The target was a YbaK/aminoacyl-tRNA synthetase-associated domain-containing protein.

Target sequence: MFYVSEIRTTEPGSFKSPLQKKVYQVLGELKVPYKRVDTDEAITMEDCVLINRRLDMDMVKTLFLCNKKKTLFYLFITTDNKPFDTKKFCEQLNIPRVSFAPKELFEEILETKIGAATVYSVLHDWDKTIQVIFDKDVADTEYYGCSDGTTTGYMKVKTEDILNKILPYSKHKYKIIDI

Starting minibinder sequence: MNYKLLAQITREFLDVVEKAKKNPDPAYFDNFQVKLMPYIIQFPEEDGDNLLYYAEQLDDLIYGDETELTYDEVAEKVQAYYDKYQQLYEESLQ

Co-folded model of the target and the binder:
Amino acid sequence: MFYVSEIRTTEPGSFKSPLQKKVYQVLGELKVPYKRVDTDEAITMEDCVLINRRLDMDMVKTLFLCNKKKTLFYLFITTDNKPFDTKKFCEQLNIPRVSFAPKELFEEILETKIGAATVYSVLHDWDKTIQVIFDKDVADTEYYGCSDGTTTGYMKVKTEDILNKILPYSKHKYKIIDI
Amino acid sequence: MNYKLLAQITREFLDVVEKAKKNPDPAYFDNFQVKLMPYIIQFPEEDGDNLLYYAEQLDDLIYGDETELTYDEVAEKVQAYYDKYQQLYEESLQ
Repeated sequence: MFYVSEIRTTEPGSFKSPLQKKVYQVLGELKVPYKRVDTDEAITMEDCVLINRRLDMDMVKTLFLCNKKKTLFYLFITTDNKPFDTKKFCEQLNIPRVSFAPKELFEEILETKIGAATVYSVLHDWDKTIQVIFDKDVADTEYYGCSDGTTTGYMKVKTEDILNKILPYSKHKYKIIDI
Repeated sequence: MNYKLLAQITREFLDVVEKAKKNPDPAYFDNFQVKLMPYIIQFPEEDGDNLLYYAEQLDDLIYGDETELTYDEVAEKVQAYYDKYQQLYEESLQ
């Protein structure tokens, strides 16, 4: 049976990666309230349904995309229930093409495993390699559900805190697109 | 291990390869790639890595870029994974 912990509002007792540690350090520094759970390794969509139910949230879909030359990278954050339309994405950003970033670059730049893409990767993106793009539907929703950088930790925070505290702290700007 | 699901995902991949070969339109592939990412961790690590590489090859094929594999070679590679998981699924029913 897939394990999901009780809701917690304090950081984990230990961390599985440097990024996970940084996430909770920054949330504490910026006084961003969160509700989180510890889980078994989340593998299936059914696992995510259980997590969403416990935290009363709709976890965002986070895509890591790049241009053909693999010199520009986009972290696109959208709702789980929407199909991705590459053509519309590119039109709204006025760019010719995007592809999904290769695994090696995904793991190097985001500092997460495949499957744990998270906006929190901006916290270790000192060169501002990542361009953050929000679907308007995500930006307009009060609560933001995401991974803490692992596949065993998930949280709900206010969307305004992601946009107005986390991203500015990391010195990342963002764009909102309507697709 | 959910062999039925893994066989289903690789079957869908094959279908996308064949559609793209006939009409190289990114729209067929975009939503499959979105779907593939959350399932990739359910494959054995080596199998998942190879399937991601084939997906990258297909993406480049669709845009007419230089690739190591042709459409037929991508289909052949993905077919082998489908056959593997279909056999494992059938064995699990016995």

Every structure and binding outcome described here was predicted by computation, and none was measured.

The first trial combined D30N, I40Y and D65N. In the starting design, Asp30 hydrogen-bonded to the target's Thr86, including its backbone, Ile40 lay against target Ile114, and Asp65 formed salt bridges with target Lys68 and Arg97. Carrying these swaps, the binder was predicted to be severely impaired in binding. It had no reliable placement on the target, so new contacts could not be assigned. Removing two negative charges may have weakened its polar anchoring, although the bulkier tyrosine could also have been responsible.

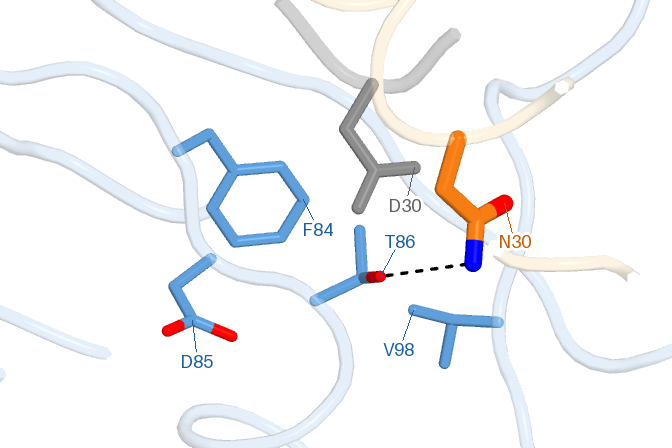
D30N near target Phe84, Asp85 and Thr86, with the old side chain in gray, the new one in orange and target residues in blue. Throughout, dashed lines are the polar contacts of just the one model drawn; the text follows the consensus of the predictions, so the two can differ.

The second trial applied L52F, Y63T and D65N to the starting design. Binder Leu52 rested against target Lys103, Tyr63 against target Arg97, and Asp65 paired with target Lys68 and Arg97. The prediction: a much worse binder. Again the complex could not be modelled with confidence. Both trials had neutralized Asp65, which cast suspicion on the loss of its salt bridges without isolating it.

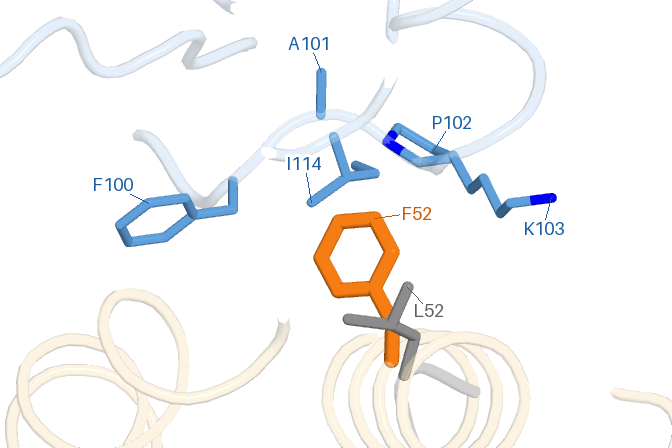
L52F beside target Pro102, Lys103 and Ile114.

Next came V34L, I41F and D59N. In the binder's second helix, Val34 sat among target Lys61, Leu63, Phe84 and Phe100, and Ile41 touched target Ile43. In its third, Asp59 formed a salt bridge with target Arg97 and a hydrogen bond with Ser99. Compared with the working design, still the starting sequence, the swaps were predicted to reduce affinity sharply. Leu34 lost Lys61, Phe41 met Ile114 instead of Ile43, and Asn59 only grazed the target. A new salt bridge from binder Glu56 to target Lys70 apparently could not offset the altered packing and lost charge pair.

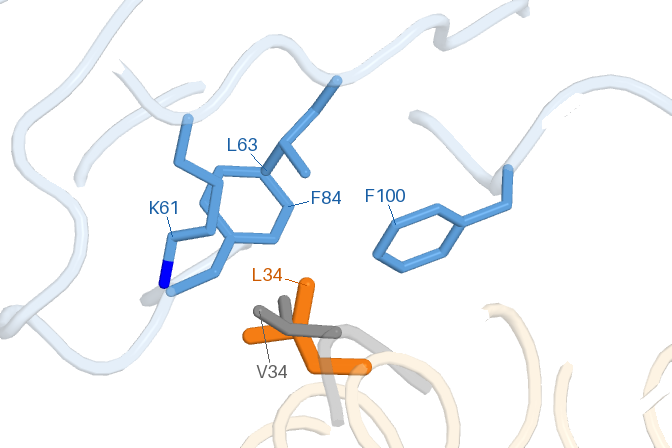
V34L among target Lys61, Leu63, Phe84 and Phe100.

L52I was then tried alone, at the third-helix leucine that touched target Lys103. With this swap, the binder was predicted to be impaired in binding. Ile52 kept the contact, and binder Asp60 gained a salt bridge with target Lys68, so the contacts did not explain the decline. Isoleucine branches close to the backbone and may have suited the helix less well.

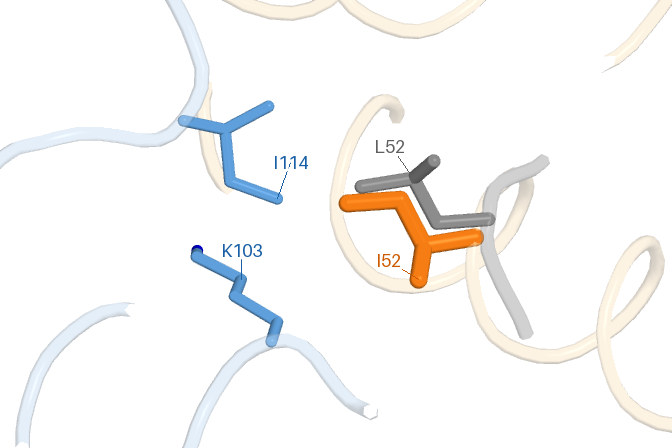
L52I with target Lys103 and Ile114.

The fifth trial paired V34F, at the valine nestled against target Leu63, Phe84 and Phe100, with E45F, at a glutamate that only brushed target Lys103. The modelled result: a far worse binder. It adopted a different pose, with Phe34 against target Leu65, Phe84, Thr86 and residues 98 to 100. Phe45 lay along target residues 42 to 45 and Cys48, making a backbone hydrogen bond with Ile43. One or both rings probably could not be accommodated in the original arrangement.

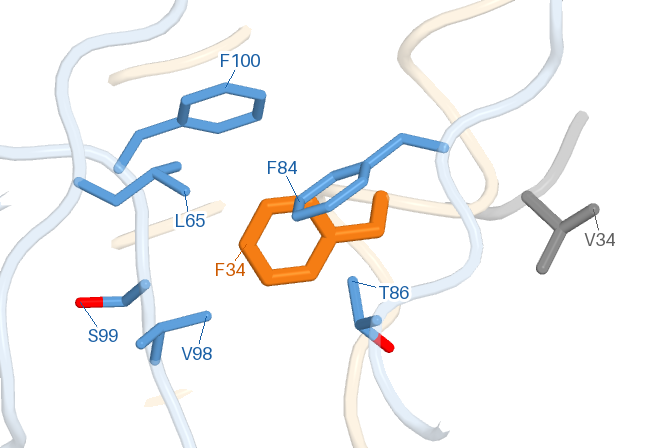
V34F near target Phe84, Thr86 and Phe100, with the old binder laid onto the new pose.

D49E lengthened a third-helix aspartate that lay against target Lys103 and formed a salt bridge with it. Relative to the working design, the swap was predicted to reduce affinity. Glu49 retained both interactions, leaving no obvious cause. The longer, more flexible side chain may have paid more to hold the same charge pair.

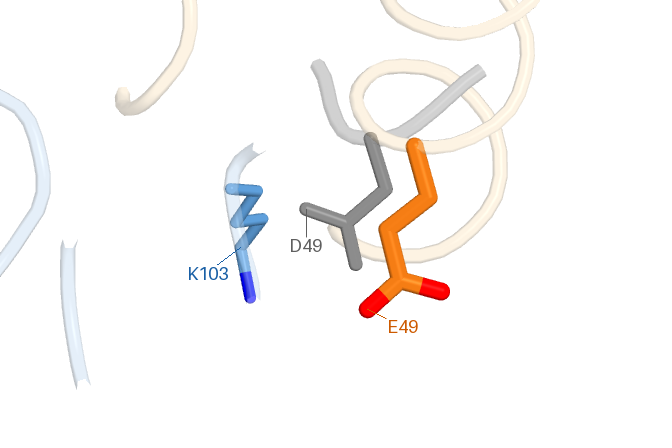
D49E facing target Lys103.

The seventh trial changed consecutive residues of the second helix with Y39D, I40L and I41V. Tyr39 had skimmed target Met45, while Ile40 and Ile41 touched target Ile114 and Ile43, respectively. Carrying these swaps, the binder was expected to bind less well. Asp39 and Leu40 made no persistent contact, and Val41 only just reached Ile114. Thinner hydrophobic coverage of the target's isoleucines was a plausible reason.

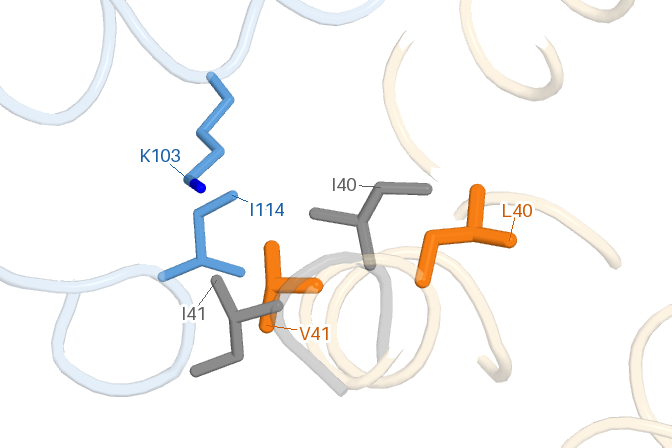
I41V and I40L near target Lys103 and Ile114, with the old binder laid onto the new pose.

E56T replaced a third-helix glutamate that leaned on target Pro102 but also lay near the like-charged target Glu104. The prediction: a worse binder. Thr56 had no steady partner on the target. Any relief from repulsion seemed to be outweighed by the lost contact or by threonine's poorer fit in a helix.

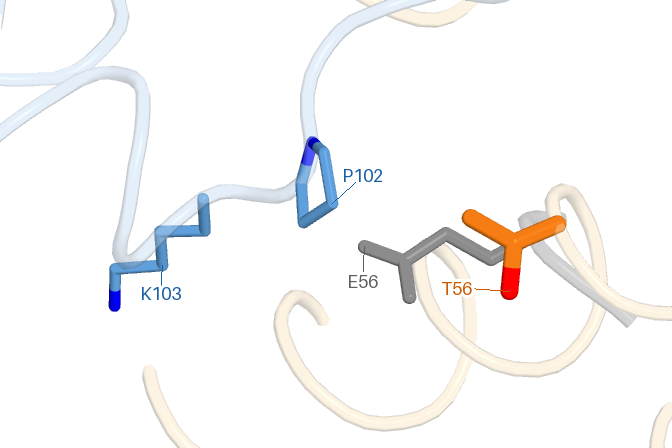
E56T beside target Pro102 and Lys103.

Y63G removed the binder's tyrosine side chain that lay against target Arg97. Compared with the working design, it was predicted to lower affinity. Gly63 made no lasting contact, and the pose shifted. Arg97 now met binder Pro26 and Asp30 and lost its salt bridge with Asp60. Binder Asn31 also lost its hydrogen bond to the backbone of target Phe84, and Val34 left target Lys61. The ring had probably helped hold the arginine, and with it the surrounding interface, in place.

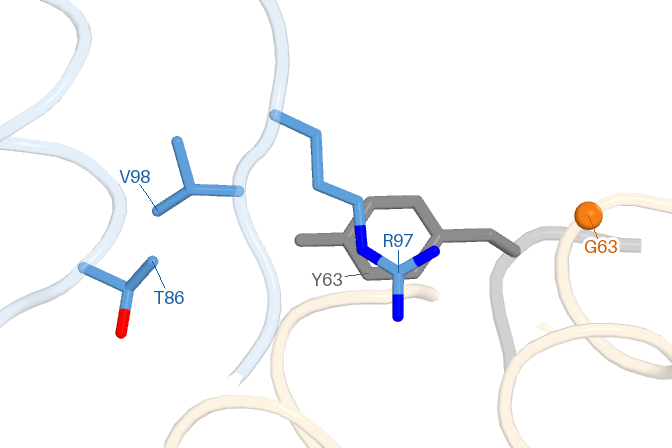
Y63G near target Thr86, Arg97 and Val98.

The tenth trial combined Y63Q and D65E, at the tyrosine touching target Arg97 and the loop aspartate bridging to target Lys68 and Arg97. With both swaps, the binder was predicted to be impaired in binding. Gln63 and Glu65 preserved those contacts, while binder Asp30 came close to the like-charged target Asp85. That repulsion, or the absence of an aromatic face against the arginine, may have contributed.

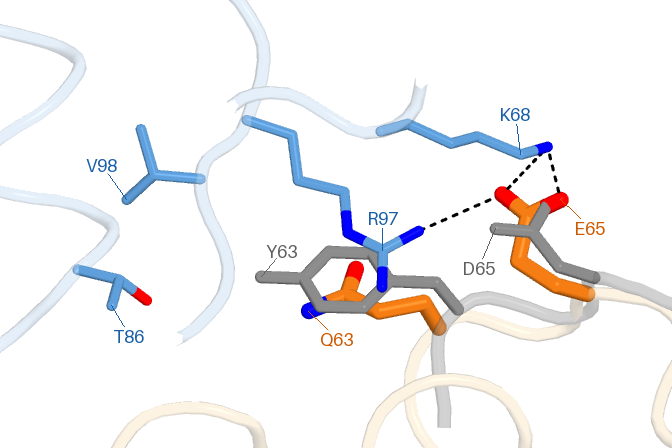
D65E and Y63Q around target Lys68 and Arg97.

E56Y and D59N followed. Binder Glu56 touched target Pro102 near Glu104, and Asp59 engaged target Arg97 and Ser99. The computed outcome: a worse binder. Tyr56 stayed against Pro102, but Asn59 was left only marginally in touch with its former partners, as in the third trial. This was consistent with a need for negative charge at position 59, though D59N was never tested alone.

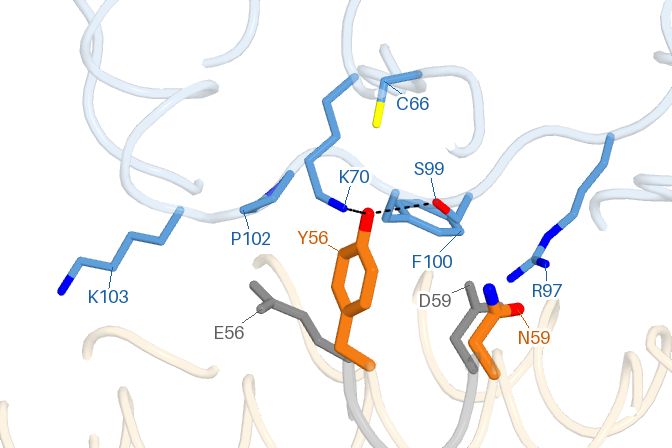
E56Y and D59N along target Arg97, Ser99 and Pro102.

A27L enlarged an alanine early in the second helix that had no steady contact with the target. Compared with the working design, the swap was predicted to enhance affinity. Leu27 reached target Asp85, although binder Ile41 lost contact with target Ile43. Leucine probably added useful buried surface at the edge of the interface without placing another charge near that aspartate. A27L was carried forward.

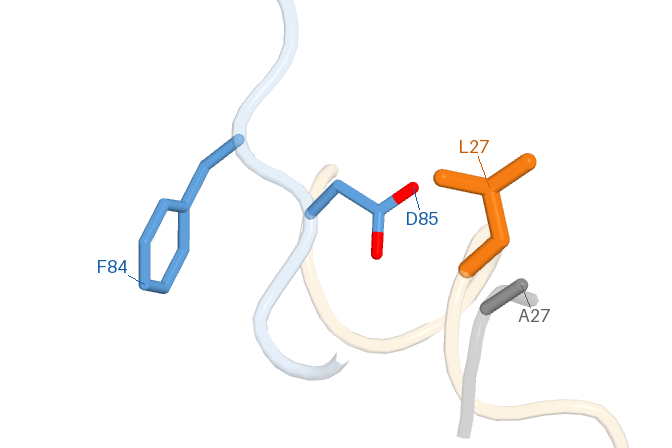
A27L next to target Phe84 and Asp85.

The thirteenth trial added D30G and Y63F to the new working design. Binder Asp30 hydrogen-bonded to target Thr86, and Tyr63 lay against target Arg97. Carrying these swaps, the binder was predicted to be impaired in binding. Phe63 still met Arg97, but Gly30 only brushed Thr86 and Phe100. Elsewhere, binder Pro38, Ile41 and Asp49 gained contact with target Met45, Ile43 and Lys103, respectively, while Ile40 left target Ile114. The lost hydrogen bonds were the likeliest cost, although the tyrosine's hydroxyl had also been removed.

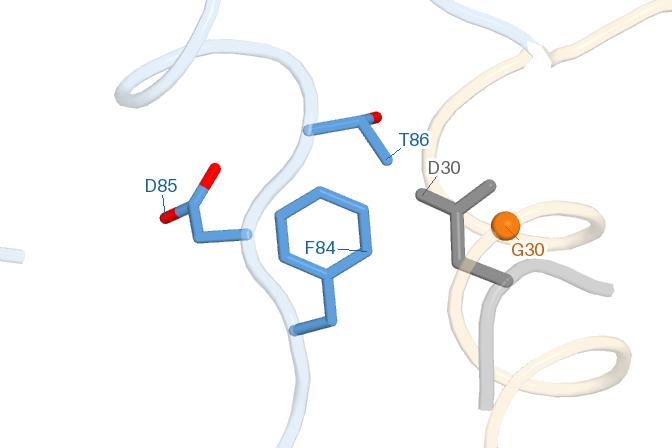
D30G beside target Phe84, Asp85 and Thr86.

E56W placed a large ring where the binder's glutamate now only grazed target Pro102. The prediction: a worse binder. Trp56 spread across target Cys66, Lys70, Ser99, Ala101 and Pro102 and hydrogen-bonded to the backbone of Phe100, while binder Leu52 lost touch with target Ile114. The added bulk may have disturbed the seating of the third helix, so a broader local contact need not mean a better overall fit.

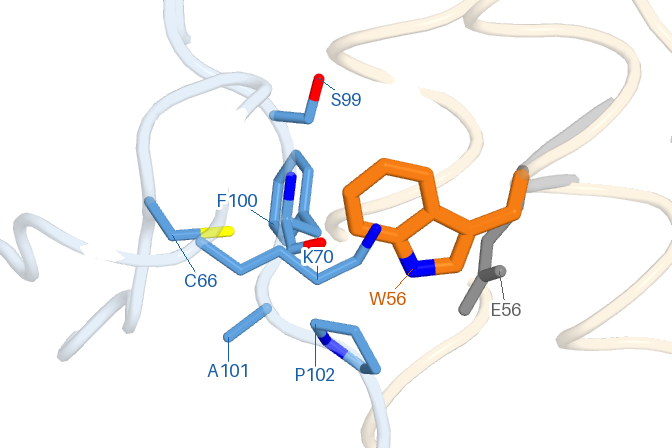
E56W among target Cys66, Lys70, Ser99, Phe100 and Pro102.

The fifteenth trial paired E56S, at that same glutamate near target Pro102, with Y63W, at the tyrosine against target Arg97. Relative to the working design, the pair was predicted to enhance affinity. Trp63 kept Arg97 and extended to target Thr86 and Lys87. Ser56 made no stable contact, and binder Asp59 lost its hydrogen bond to target Ser99. The broad indole, well suited to lying against long basic side chains, was the more plausible source of the gain, but the swaps were not separated. Both were carried forward.

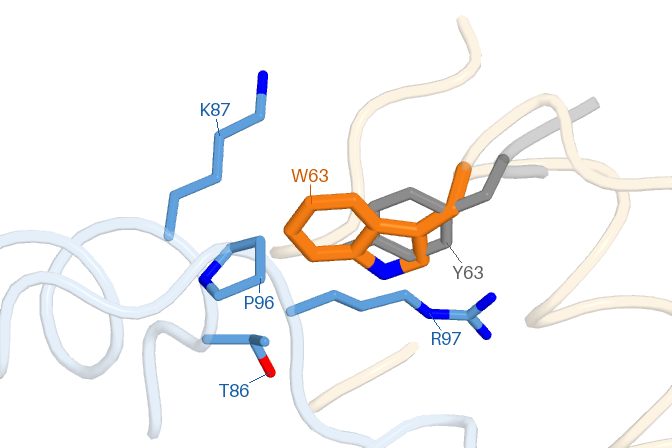
Y63W with target Thr86, Lys87 and Arg97.

D30L, V34I and Y39W were tried next. Binder Asp30 touched target Phe84 and hydrogen-bonded to Thr86, close to the like-charged Asp85. Val34 sat among target Lys61, Leu63, Phe84 and Phe100, and Tyr39 skimmed target residues 43 to 45. With these swaps, the binder was predicted to be greatly impaired in binding. Leu30 touched Phe84, Thr86 and Phe100 without hydrogen bonds, Ile34 kept the valine's partners, and Trp39 settled against Thr44 and Met45. Binder Leu27 and Ile41 gained contacts, but Pro26 and Asn31 left target Lys87 and Pro83, and Glu45 lost a salt bridge with target Lys103. Extra hydrophobic contact apparently could not replace the polar anchoring.

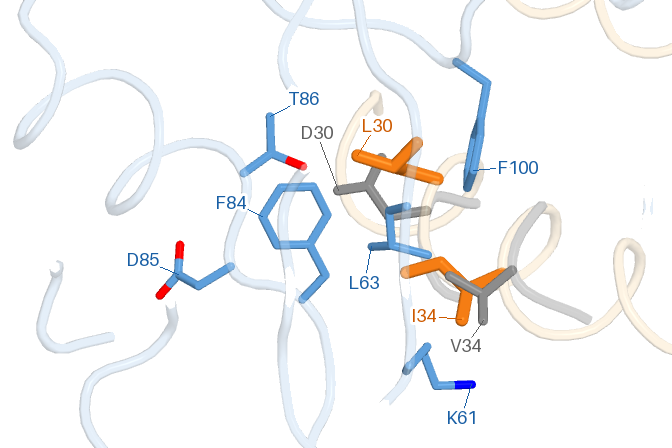
V34I and D30L near target Leu63, Phe84, Thr86 and Phe100.

The seventeenth trial combined M37Q, I41P and S56E. Binder Met37 lay against target Phe100 and Ile114, Ile41 only brushed Ile114, and Ser56 had no steady contact. The prediction: a better binder. Gln37 kept Ile114, Pro41 sat more firmly against it, and the restored Glu56 lightly touched target Pro102. Binder Pro38 gained target Gly115, while Asp30 eased away from target Thr86, keeping its hydrogen bonds, and Val34 left target Phe84. Proline may have reshaped the end of the second helix to fit the Ile114 loop, though no single swap could be credited. All three were kept.

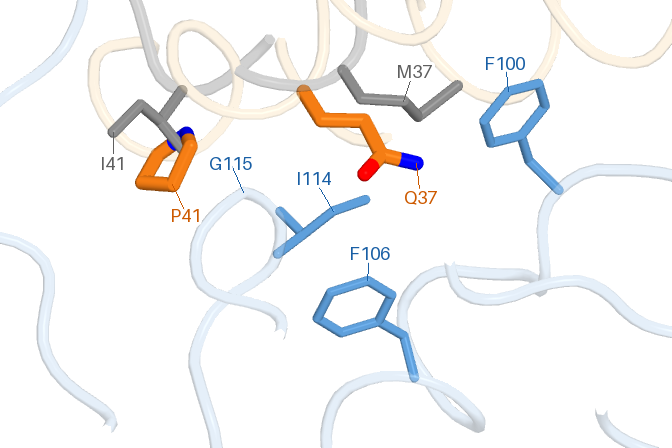
M37Q and I41P near target Phe100, Ile114 and Gly115.

This design was the best overall. It differed from the start by A27L, M37Q, I41P and Y63W, had a confidently modelled interface, and was predicted to bind far better.

Final sequence: MNYKLLAQITREFLDVVEKAKKNPDPLYFDNFQVKLQPYIPQFPEEDGDNLLYYAEQLDDLIWGDETELTYDEVAEKVQAYYDKYQQLYEESLQ

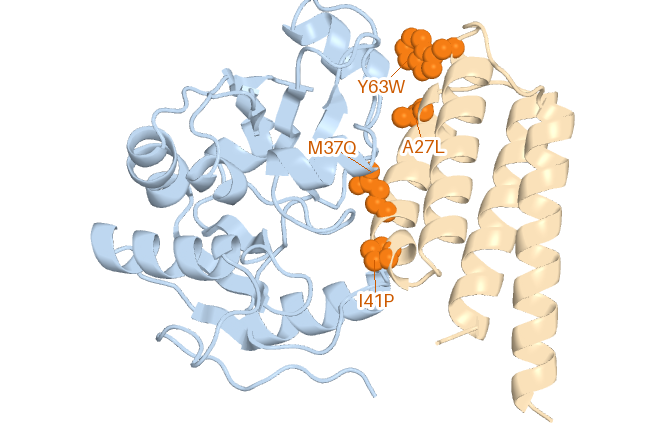
The final complex, with the target in pale blue, the binder in pale orange and side chains that differ from the start as orange spheres.

Overall, the predictions favored a binder whose second helix joined polar anchoring to compact packing. Asp30 and Asn31 hydrogen-bonded to the target loop at Thr86 and Phe84, with Leu27 covering target Asp85. Position 34 appeared to suit a small valine against target Lys61, Leu63 and Phe100, since larger residues occurred only in much weaker predicted binders, always alongside other swaps. Gln37, Ile40 and Pro41 gathered around target Ile114, while Pro38, Tyr39 and Gln42 covered target Ile43.

From the third helix and following loop, the predictions favored acidic side chains facing the target's basic ones: Asp49 at Lys103, Asp59 and Asp60 at Arg97, and Asp65 at Lys68 and Arg97. They also favored leucine at binder position 52 and a large aromatic at 63, where tryptophan spanned target Thr86, Lys87 and Arg97. They disfavored designs that neutralized Asp30, Asp59 or Asp65, stripped the ring from position 63, or put threonine or a bulky aromatic at 56. Even the conservative L52I and D49E lowered predicted affinity, whereas filling unused space at the interface edge with Leu27 raised it.